The target is the small subunit of the glycerol dehydratase reactivation factor from Actinomycetota.

Target sequence: MRNVPAQVPTIKLHANSKITDDQLTQVLLGVEEESVPIEVVREDELNPLELAHNAAIASSLGIGIGISLDYVVVTTEKLPTERPYMATWLGDSWINDRHVGENAARLVKRTPLLRLALERSA

Starting nanobody, numbered sequentially along the chain: QLQLVESGGGLVQAGGSMRLSCAASGFTSDVLLGWHRQAPGKQRELVAKIRDGRIGYDDSVKGRFTISRDNTKNTVYLQMNSLKVEDTAVYYCAALERVGIPASFYWGQGTQVTVSS

Co-folded model of the target and the binder:
Amino acid sequence: MRNVPAQVPTIKLHANSKITDDQLTQVLLGVEEESVPIEVVREDELNPLELAHNAAIASSLGIGIGISLDYVVVTTEKLPTERPYMATWLGDSWINDRHVGENAARLVKRTPLLRLALERSA
Amino acid sequence: QLQLVESGGGLVQAGGSMRLSCAASGFTSDVLLGWHRQAPGKQRELVAKIRDGRIGYDDSVKGRFTISRDNTKNTVYLQMNSLKVEDTAVYYCAALERVGIPASFYWGQGTQVTVSS
């Protein structure tokens, strides 16, 4: 069934072209762990707020993630670009990155959000 | 008018100390502030971040560099101790305005730090 093109509702993640796949891994796993489909798109935009807003508008689920320059932003289609739902640093810890992805999915599902840790693990 | 102004860079001998300042005028108190650096021929990399008293460091500077913020001035500092030649770079202050107007991602113009052996 999945080998037929279909419009599956997904969260969109828009990453700047310089962000590596390794940097995305835990965020993607967090979304997938919550059983919400996600699609990654690359663009040249450096502003993570613009990336997140563009992703939310492109998402039929209305949830977007923007990633650039070690920042991660999560937002909804209903929020203005300059006032995202959340913004934090990418790569401070694998668990924080995982929780960002889980929270994006939890916005779709309207379930309680996880707390974010900001400190880097040693 | 939103502005990031770095200061405090210069030449210092290995083992020495230096303090960088970044004045973040026009930003709200809920701004994500950080220091990045770019050495010749290398990609720009994160050095330190601060938001709401939460602090993160790159492993290469942990224990040697300290980021702090004066909340009354929206000024962030980077105290750099035990400097090494590999710390030589242009240091940039960066701000991500999370709430308020205008929303934008900003870089300062950078300040050169040169560590001589």
């Amino acid at each position: 069934m999945r080998n037929v093109p279909a419009q599956v509702p997904t969260i969109k993640l828009h990453a700047n072209s310089k962000i590596t796949d390794d940097q995305l891994t835990q965020v993607l796993l967090g979304v997938e762990e919550e059983s919400v489909p996600i699609e990654v798109v690359r663009e040249d935009e450096l502003n993570p707020l613009e990336l997140a807003h563009n992703a939310a508008i492109a998402s039929s689920l209305g949830i977007g993630i923007g990633i650039s320059l070690d920042y991660v932003v999560v937002t909804t289609e209903k929020l203005p670009t300059e006032r995202p739902y959340m913004a934090t640093w990418l790569g401070d810890s694998w668990i924080n990155d995982r929780h960002v992805g889980e929270n994006a999915a939890r916005l779709v599902k309207r379930t309680p959000l996880l707390r974010l840790a900001l400190e880097r693990s040693a | 008018q939103l502005q990031l102004v770095e200061s405090g860079g210069g030449l210092v001998q290995a083992g020495g100390s230096m303090r960088l300042s970044c004045a973040a005028s026009g930003f709200t108190s809920d701004v994500l502030l950080g220091w990045h650096r770019q050495a010749p021929g290398k990609q720009r990399e994160l050095v330190a971040k601060i938001r709401d008293g939460r602090i993160g460091y790159d492993d290469s500077v942990k224990g040697r560099f300290t980021i702090s913020r004066d909340n009354t001035k929206n000024t962030v500092y980077l105290q750099m101790n035990s400097l090494k030649v590999e710390d030589t770079a242009v240091y940039y202050c960066a701000a991500l305005e999370r709430v308020g107007i205008p929303a934008s991602f900003y870089w300062g113009q950078g300040t050169q730090v040169t560590v001589s052996s």

All structures and outcomes below are a model's predictions, plausible but never measured.

The first design changed G to E at position 53 in CDR2 and S to G at position 104 in CDR3. It scored about level with the starting nanobody, so neither edit was kept. Neither position had a stable contact with the target before or after, although the binder shifted and its P102 came to rest on the target's Y85.

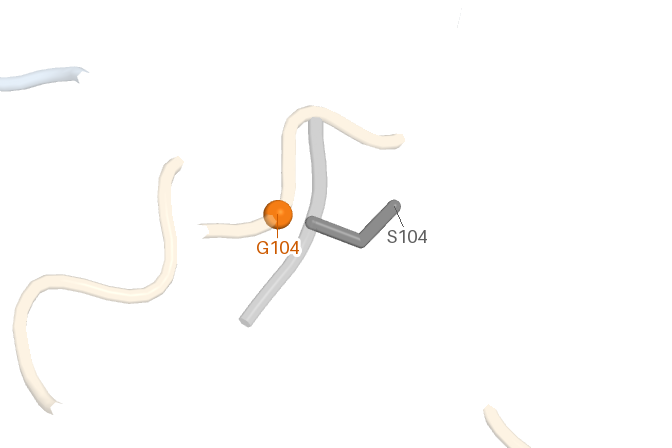
S to G at position 104, with no target residue near enough to draw; close-ups show the old side chain in gray, the new one in orange and target residues in blue. Only one of the repeated predictions is pictured each time, with dashes for its possible hydrogen bonds; the discussion ignores those that don't recur across predictions.

Two CDR3 edits, R to W at position 98 and F to S at position 105, gave a poorer predicted binder than the start. R98 had only grazed the target's A87, while F105 had lain against the target's Y71. The edited nanobody could not be placed reliably. Losing a contact between aromatic rings is a plausible cause, though the bulky tryptophan may have contributed.

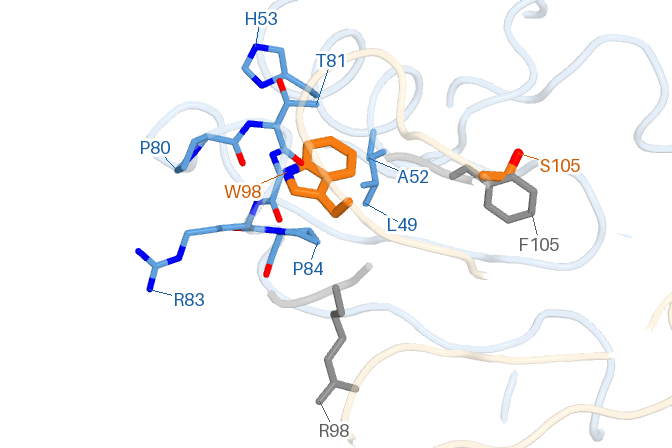
R to W at position 98 and F to S at position 105, laid onto the earlier pose near target residues including L49, E82 and P84.

The next design combined K to V at position 49 in CDR2 with R to Y at position 98, and it scored below the start. K49 had rested on the target's W89, and R98 had brushed its A87. No dependable pose remained afterward. A short, branched valine may fail to reach the tryptophan ring, but the two edits were not separated.

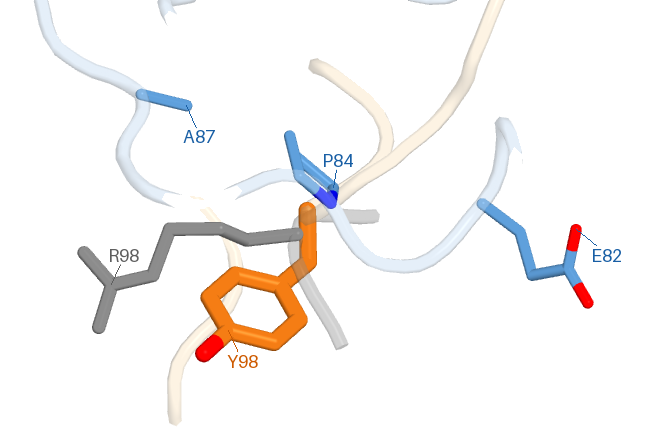
R to Y at position 98, laid onto the earlier pose beside the target's E82, P84 and A87.

Three edits then came together: T to S at position 28, I to P at position 101 and S to G at position 104. The predicted effect was positive, making this the best design so far. None of the old residues had held a steady contact. In the shifted pose, P101 sat against the target's Y85 and G104 lightly touched its E82 and P84, while S28 in CDR1 stayed out of the interface. The binder's R54 also gained a hydrogen bond to the backbone of the target's D92. Proline fits well against aromatic rings and glycine lets a loop turn tightly, so the pair may have helped CDR3 settle. All three edits were carried forward.

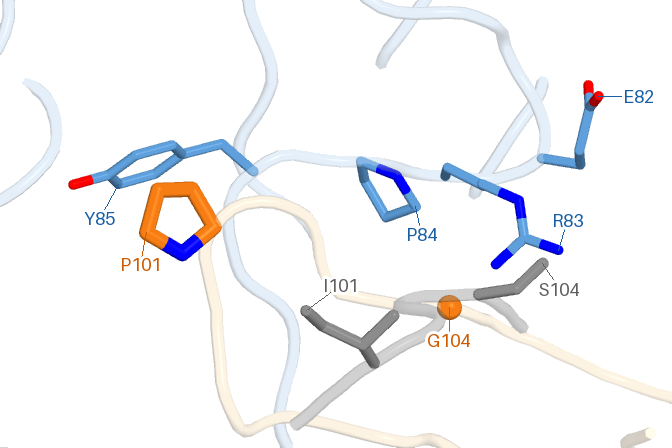
I to P at position 101 and S to G at position 104, with the target's E82, R83, P84 and Y85.

On this new base, R to Y at position 54 and F to S at position 105 had a strongly negative predicted effect. R54 had formed a salt bridge and a hydrogen bond with the target's D92, and F105 had nestled among the target's P48, L49 and Y71. Tyrosine lacks the charge for the first role, and serine lacks the nonpolar bulk for the second. No convincing complex emerged to show which mattered.

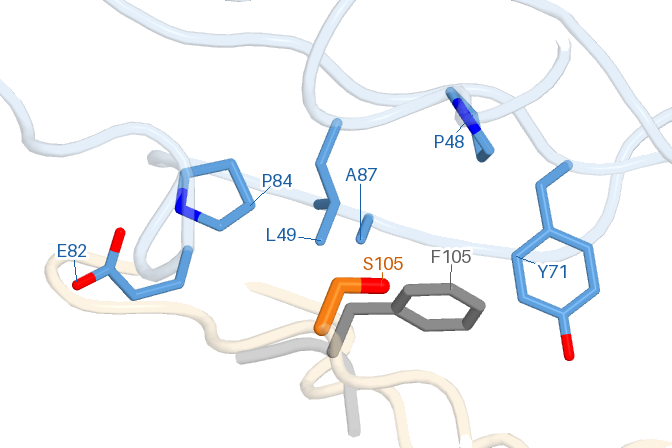
F to S at position 105, among target residues including P48, L49 and Y71.

Changing D to L at position 52 and F to E at position 105 produced a design that scored far below the best design so far. The binder's D52 had no lasting contact to lose, which points suspicion at position 105. Glutamate would put a charge where phenylalanine had covered the target's P48, L49 and Y71, and taking a charge out of water is costly. The new pose was too uncertain to confirm this.

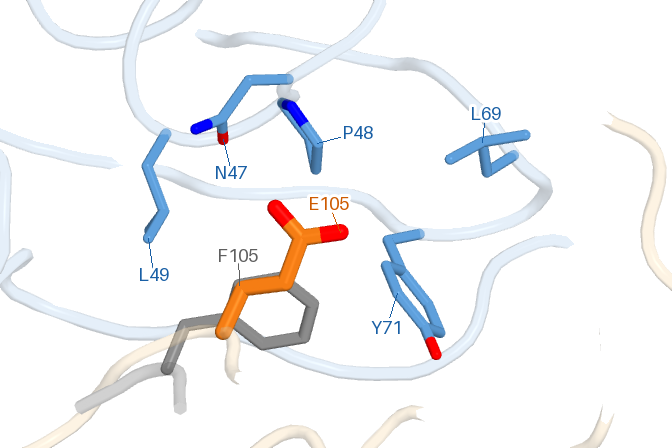
F to E at position 105, with the target's N47, P48, L49, L69 and Y71.

With L to F at position 32, R to S at position 51 and D to S at position 52, predicted binding was essentially unchanged, and the edits were dropped. In CDR1, F32 lay against the target's T88 and W89 just as leucine had. In CDR2, S51 still met the target's W89 but lost arginine's hydrogen bond to T88 and salt bridge with D92, while S52 grazed the target's R120. Those polar links were apparently dispensable, unless the other edits compensated.

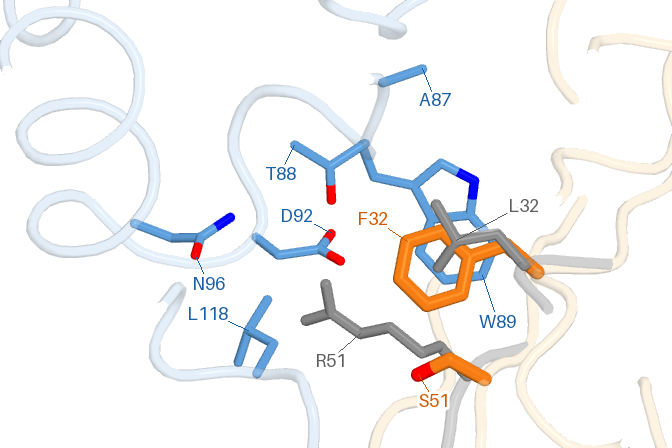
R to S at position 51 and L to F at position 32, near the target's T88, W89 and D92.

A design with G to Y at position 53 and F to R at position 105 was predicted to bind much worse. The backbone of G53 had made a hydrogen bond to the target's S121, and tyrosine might disfavor the loop shape that allowed it. Arginine, meanwhile, probably suited the nonpolar patch under F105 no better than glutamate had. There was no reliable pose from which to read new contacts.

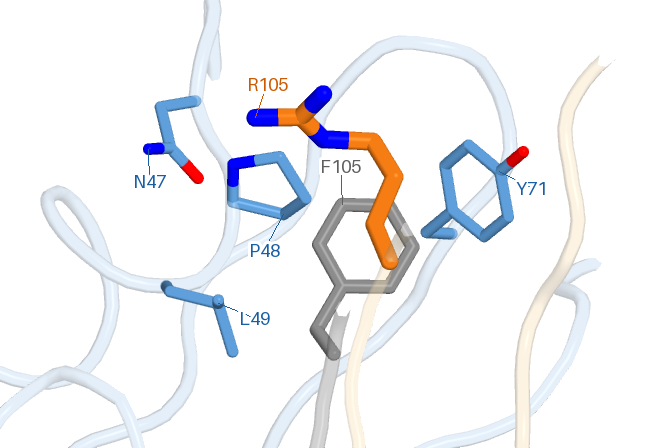
F to R at position 105, with the target's N47, P48, L49 and Y71.

Next came R to M at position 51 and L to V at position 96, and the predicted effect was negative. Methionine cannot reproduce arginine's polar links to the target's T88 and D92. Since serine had been tolerated there, however, the likelier cause was shortening L96, which had reached from CDR3 to the target's Y71, A87 and T88. The resulting pose was uncertain.

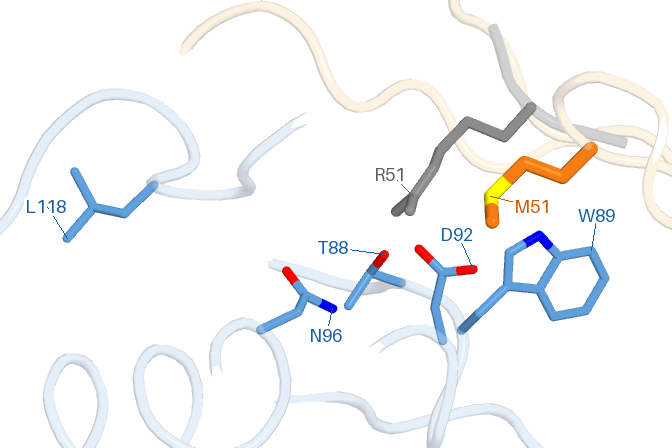
R to M at position 51, near the target's T88, W89 and D92.

The combination of L to V at position 32, L to N at position 96 and A to Y at position 103 was a poorer predicted binder. Between them, the leucines had covered the target's strand residues Y71, A87, T88 and W89, while A103 had shared a backbone hydrogen bond with the target's P84. Smaller or more polar side chains would probably cover those strands less well, though the model found no clear placement for this design.

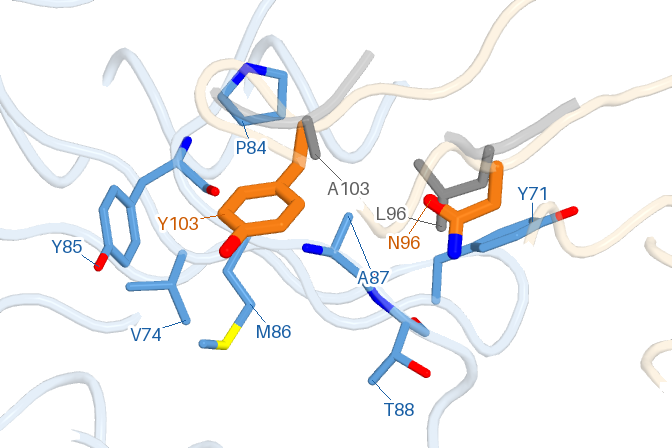
A to Y at position 103 and L to N at position 96, laid onto the earlier pose near the target's Y71, P84 and A87.

Editing P to Y at position 101 and P to L at position 102 made little difference to predicted binding, so both prolines stayed. P101 had rested on the target's Y85 and P102 on its R83. Afterward, Y101 only brushed that arginine, L102 had no regular partner, and the binder's R54 lost its hydrogen bond to the target's D92. The contacts do not explain why these losses cost so little.

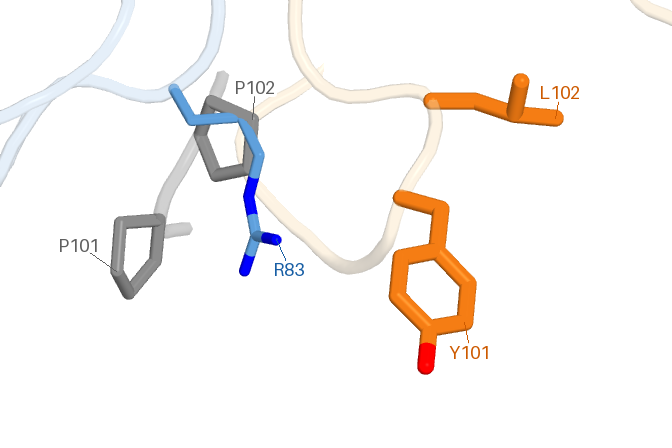
P to Y at position 101 and P to L at position 102, beside the target's R83.

Pairing R to S at position 51 with F to R at position 105 scored far below the best design so far. The old residues had engaged the target around W89 and Y71 respectively, and no trustworthy pose survived their replacement. Serine at position 51 had been tolerated in other company, whereas every design lacking F105 had fared badly, so the missing phenylalanine was the stronger suspect.

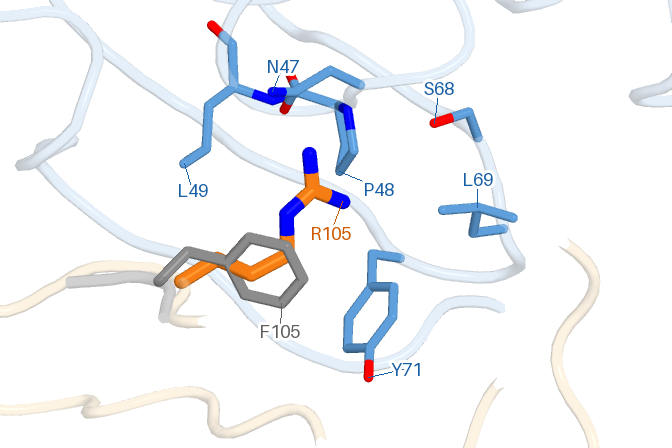
F to R at position 105, laid onto the earlier pose near the target's P48, L49 and Y71.

Two neighboring CDR3 edits followed, E to D at position 97 and R to Y at position 98. The modelled interface improved greatly, and both were carried forward in the new best design so far. Where arginine had only skimmed the target's A87 and L118, Y98 lay across its P84, M86 and A87, a largely nonpolar surface that should suit an aromatic ring. Position 97 went from no stable contact to a light touch on the target's E82.

The pose also shifted, adding a hydrogen bond from the backbone of the binder's V99 to the target's R83, while R51 lost its salt bridge and R54 its hydrogen bond to the target's D92. The same tyrosine had earlier appeared in a poorer design, so any benefit from it may depend on K49, D97 or the reshaped CDR3.

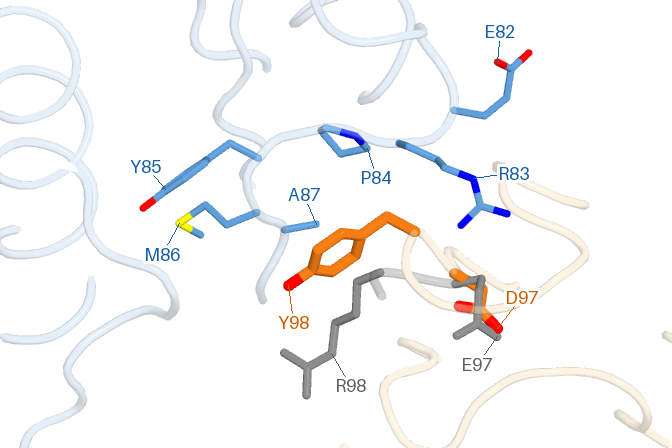
R to Y at position 98 and E to D at position 97, along the target's E82 to A87.

The following design changed L to P at position 32, Y to R at position 98 and G to S at position 104. Its modelled interface deteriorated sharply. L32 had touched the target's Y71, A87, T88 and W89, with a backbone hydrogen bond to Y71. Proline, which has no backbone hydrogen to donate, kept only the W89 contact. In the shifted pose, R98 merely grazed the target's A87, and S104 lost glycine's faint contacts. Losses in both loops probably added up.

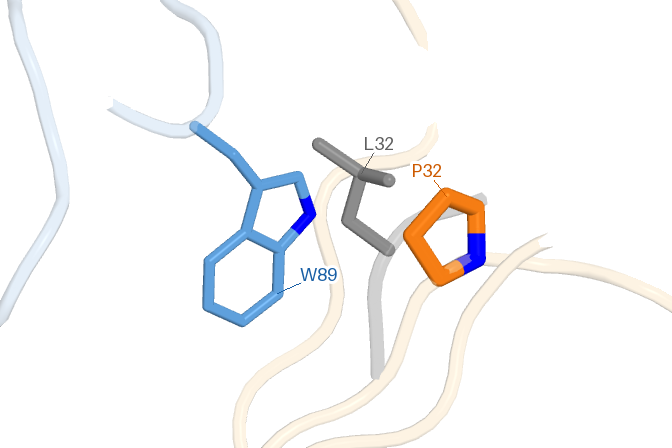
L to P at position 32, beside the target's W89.

With R to L at position 51 and G to E at position 100, the nanobody was predicted to bind worse. L51 stayed against the target's W89 but gave up the hydrogen bond to T88. In CDR3, the backbone hydrogen bonds from positions 99 and 100 to the target's R83 both disappeared. Glutamate found no steady partner despite that nearby positive charge, suggesting that glycine's flexibility was more useful here.

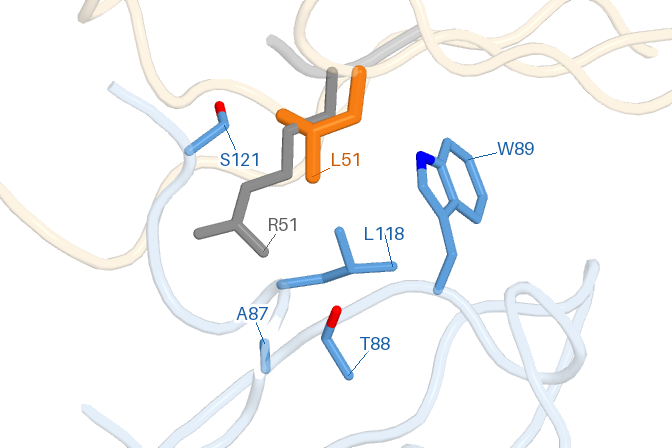
R to L at position 51, near the target's A87, T88 and W89.

L to F at position 32, together with G to Y at position 100, scored below the best design so far. F32 touched the same target residues as leucine but lacked its backbone hydrogen bond to Y71. Y100 made no lasting contact, the loop's hydrogen bonds to the target's R83 vanished again, and the binder's K49 lost one to the target's L90. Phenylalanine had been tolerated in an earlier pose, so replacing glycine may have been the larger problem.

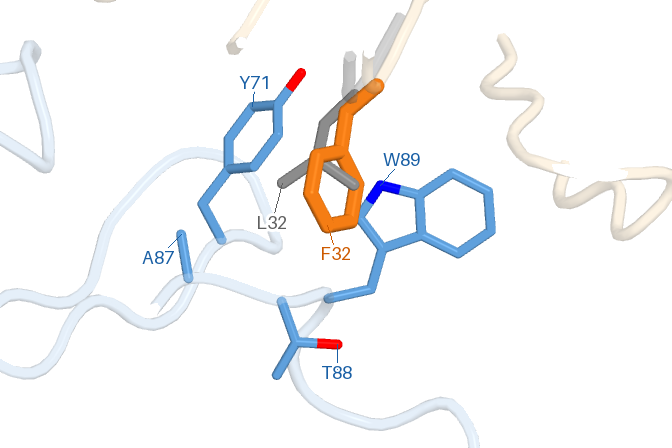
L to F at position 32, with the target's Y71, A87, T88 and W89.

Changing R to K at position 54 and A to F at position 94 gave a much poorer predicted binder. Lysine preserved the salt bridge with the target's D92. At the base of CDR3, alanine had just touched the target's Y71, whereas F94 pressed on its L69. The binder moved, and its L32 lost the target's A87 and T88 while its H36 lost L69. The large ring may have pushed the surfaces out of alignment.

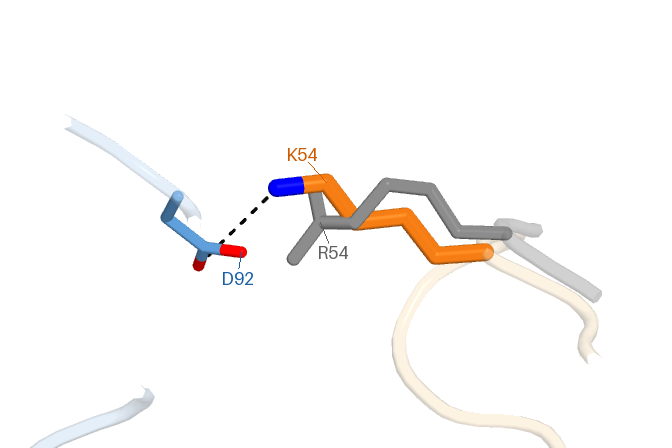
R to K at position 54, beside the target's D92.

A design with R to W at position 54 and P to R at position 102 was predicted to bind better, and both edits were kept. W54 exchanged the salt bridge with the target's D92 for broad contact with its W89, D92, L118 and E119. Position 102 had no stable contact before or after, so the wide tryptophan ring is the likelier source of the gain, though it was not tested alone. The gain came despite lost hydrogen bonds from the binder's K49 and V99, and a lost contact between its L32 and the target's A87.

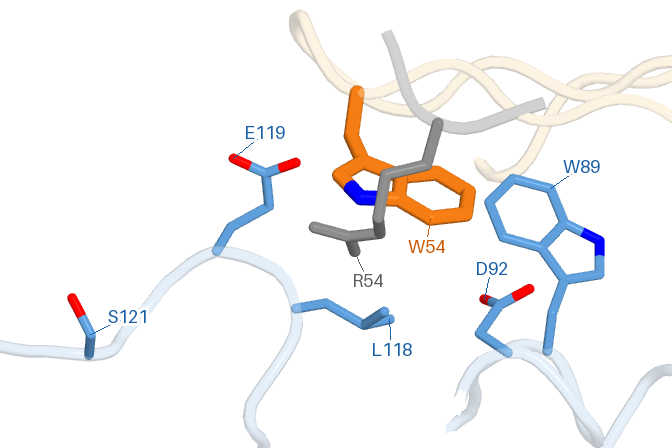
R to W at position 54, near the target's W89, D92, L118 and E119.

That design was the best overall, scoring far above the start with a confidently modelled interface. It differed from the starting nanobody in carrying S28, W54, D97, Y98, P101, R102 and G104.

Final sequence: QLQLVESGGGLVQAGGSMRLSCAASGFSSDVLLGWHRQAPGKQRELVAKIRDGWIGYDDSVKGRFTISRDNTKNTVYLQMNSLKVEDTAVYYCAALDYVGPRAGFYWGQGTQVTVSS

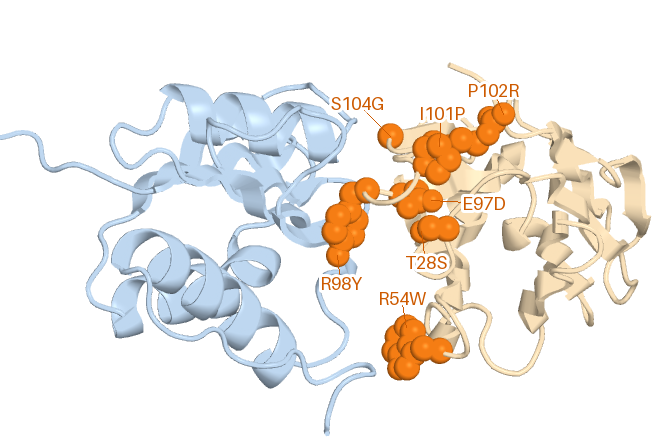
The final complex, with the target in pale blue, the binder in pale orange and the side chains that differ from the start as orange spheres.

Against this target, the predictions favor nonpolar and aromatic side chains spread over the strands bearing Y71 and W89 and the adjoining loops. The binder's F105 and L96 covered the region around the target's L49 and Y71, with help at Y71 and L69 from the framework's H36 and W107. The binder's L32 spanned the target's Y71, T88 and W89, and its K49 and R51 also leaned on that tryptophan. Aromatic rings appear to extend this core well, with tyrosine at position 98 over the target's P84, M86 and A87, and tryptophan at position 54 beside its W89 and L118.

The predictions also favor keeping glycine at position 100, whose backbone reached the target's R83, and a small residue at position 94. They disfavor designs with a polar or charged residue at 105, a smaller or polar one at 96, proline at 32 or valine at 49, although each of those edits came with others. Individual salt bridges to the target's D92 seemed to matter less than broad, close contact.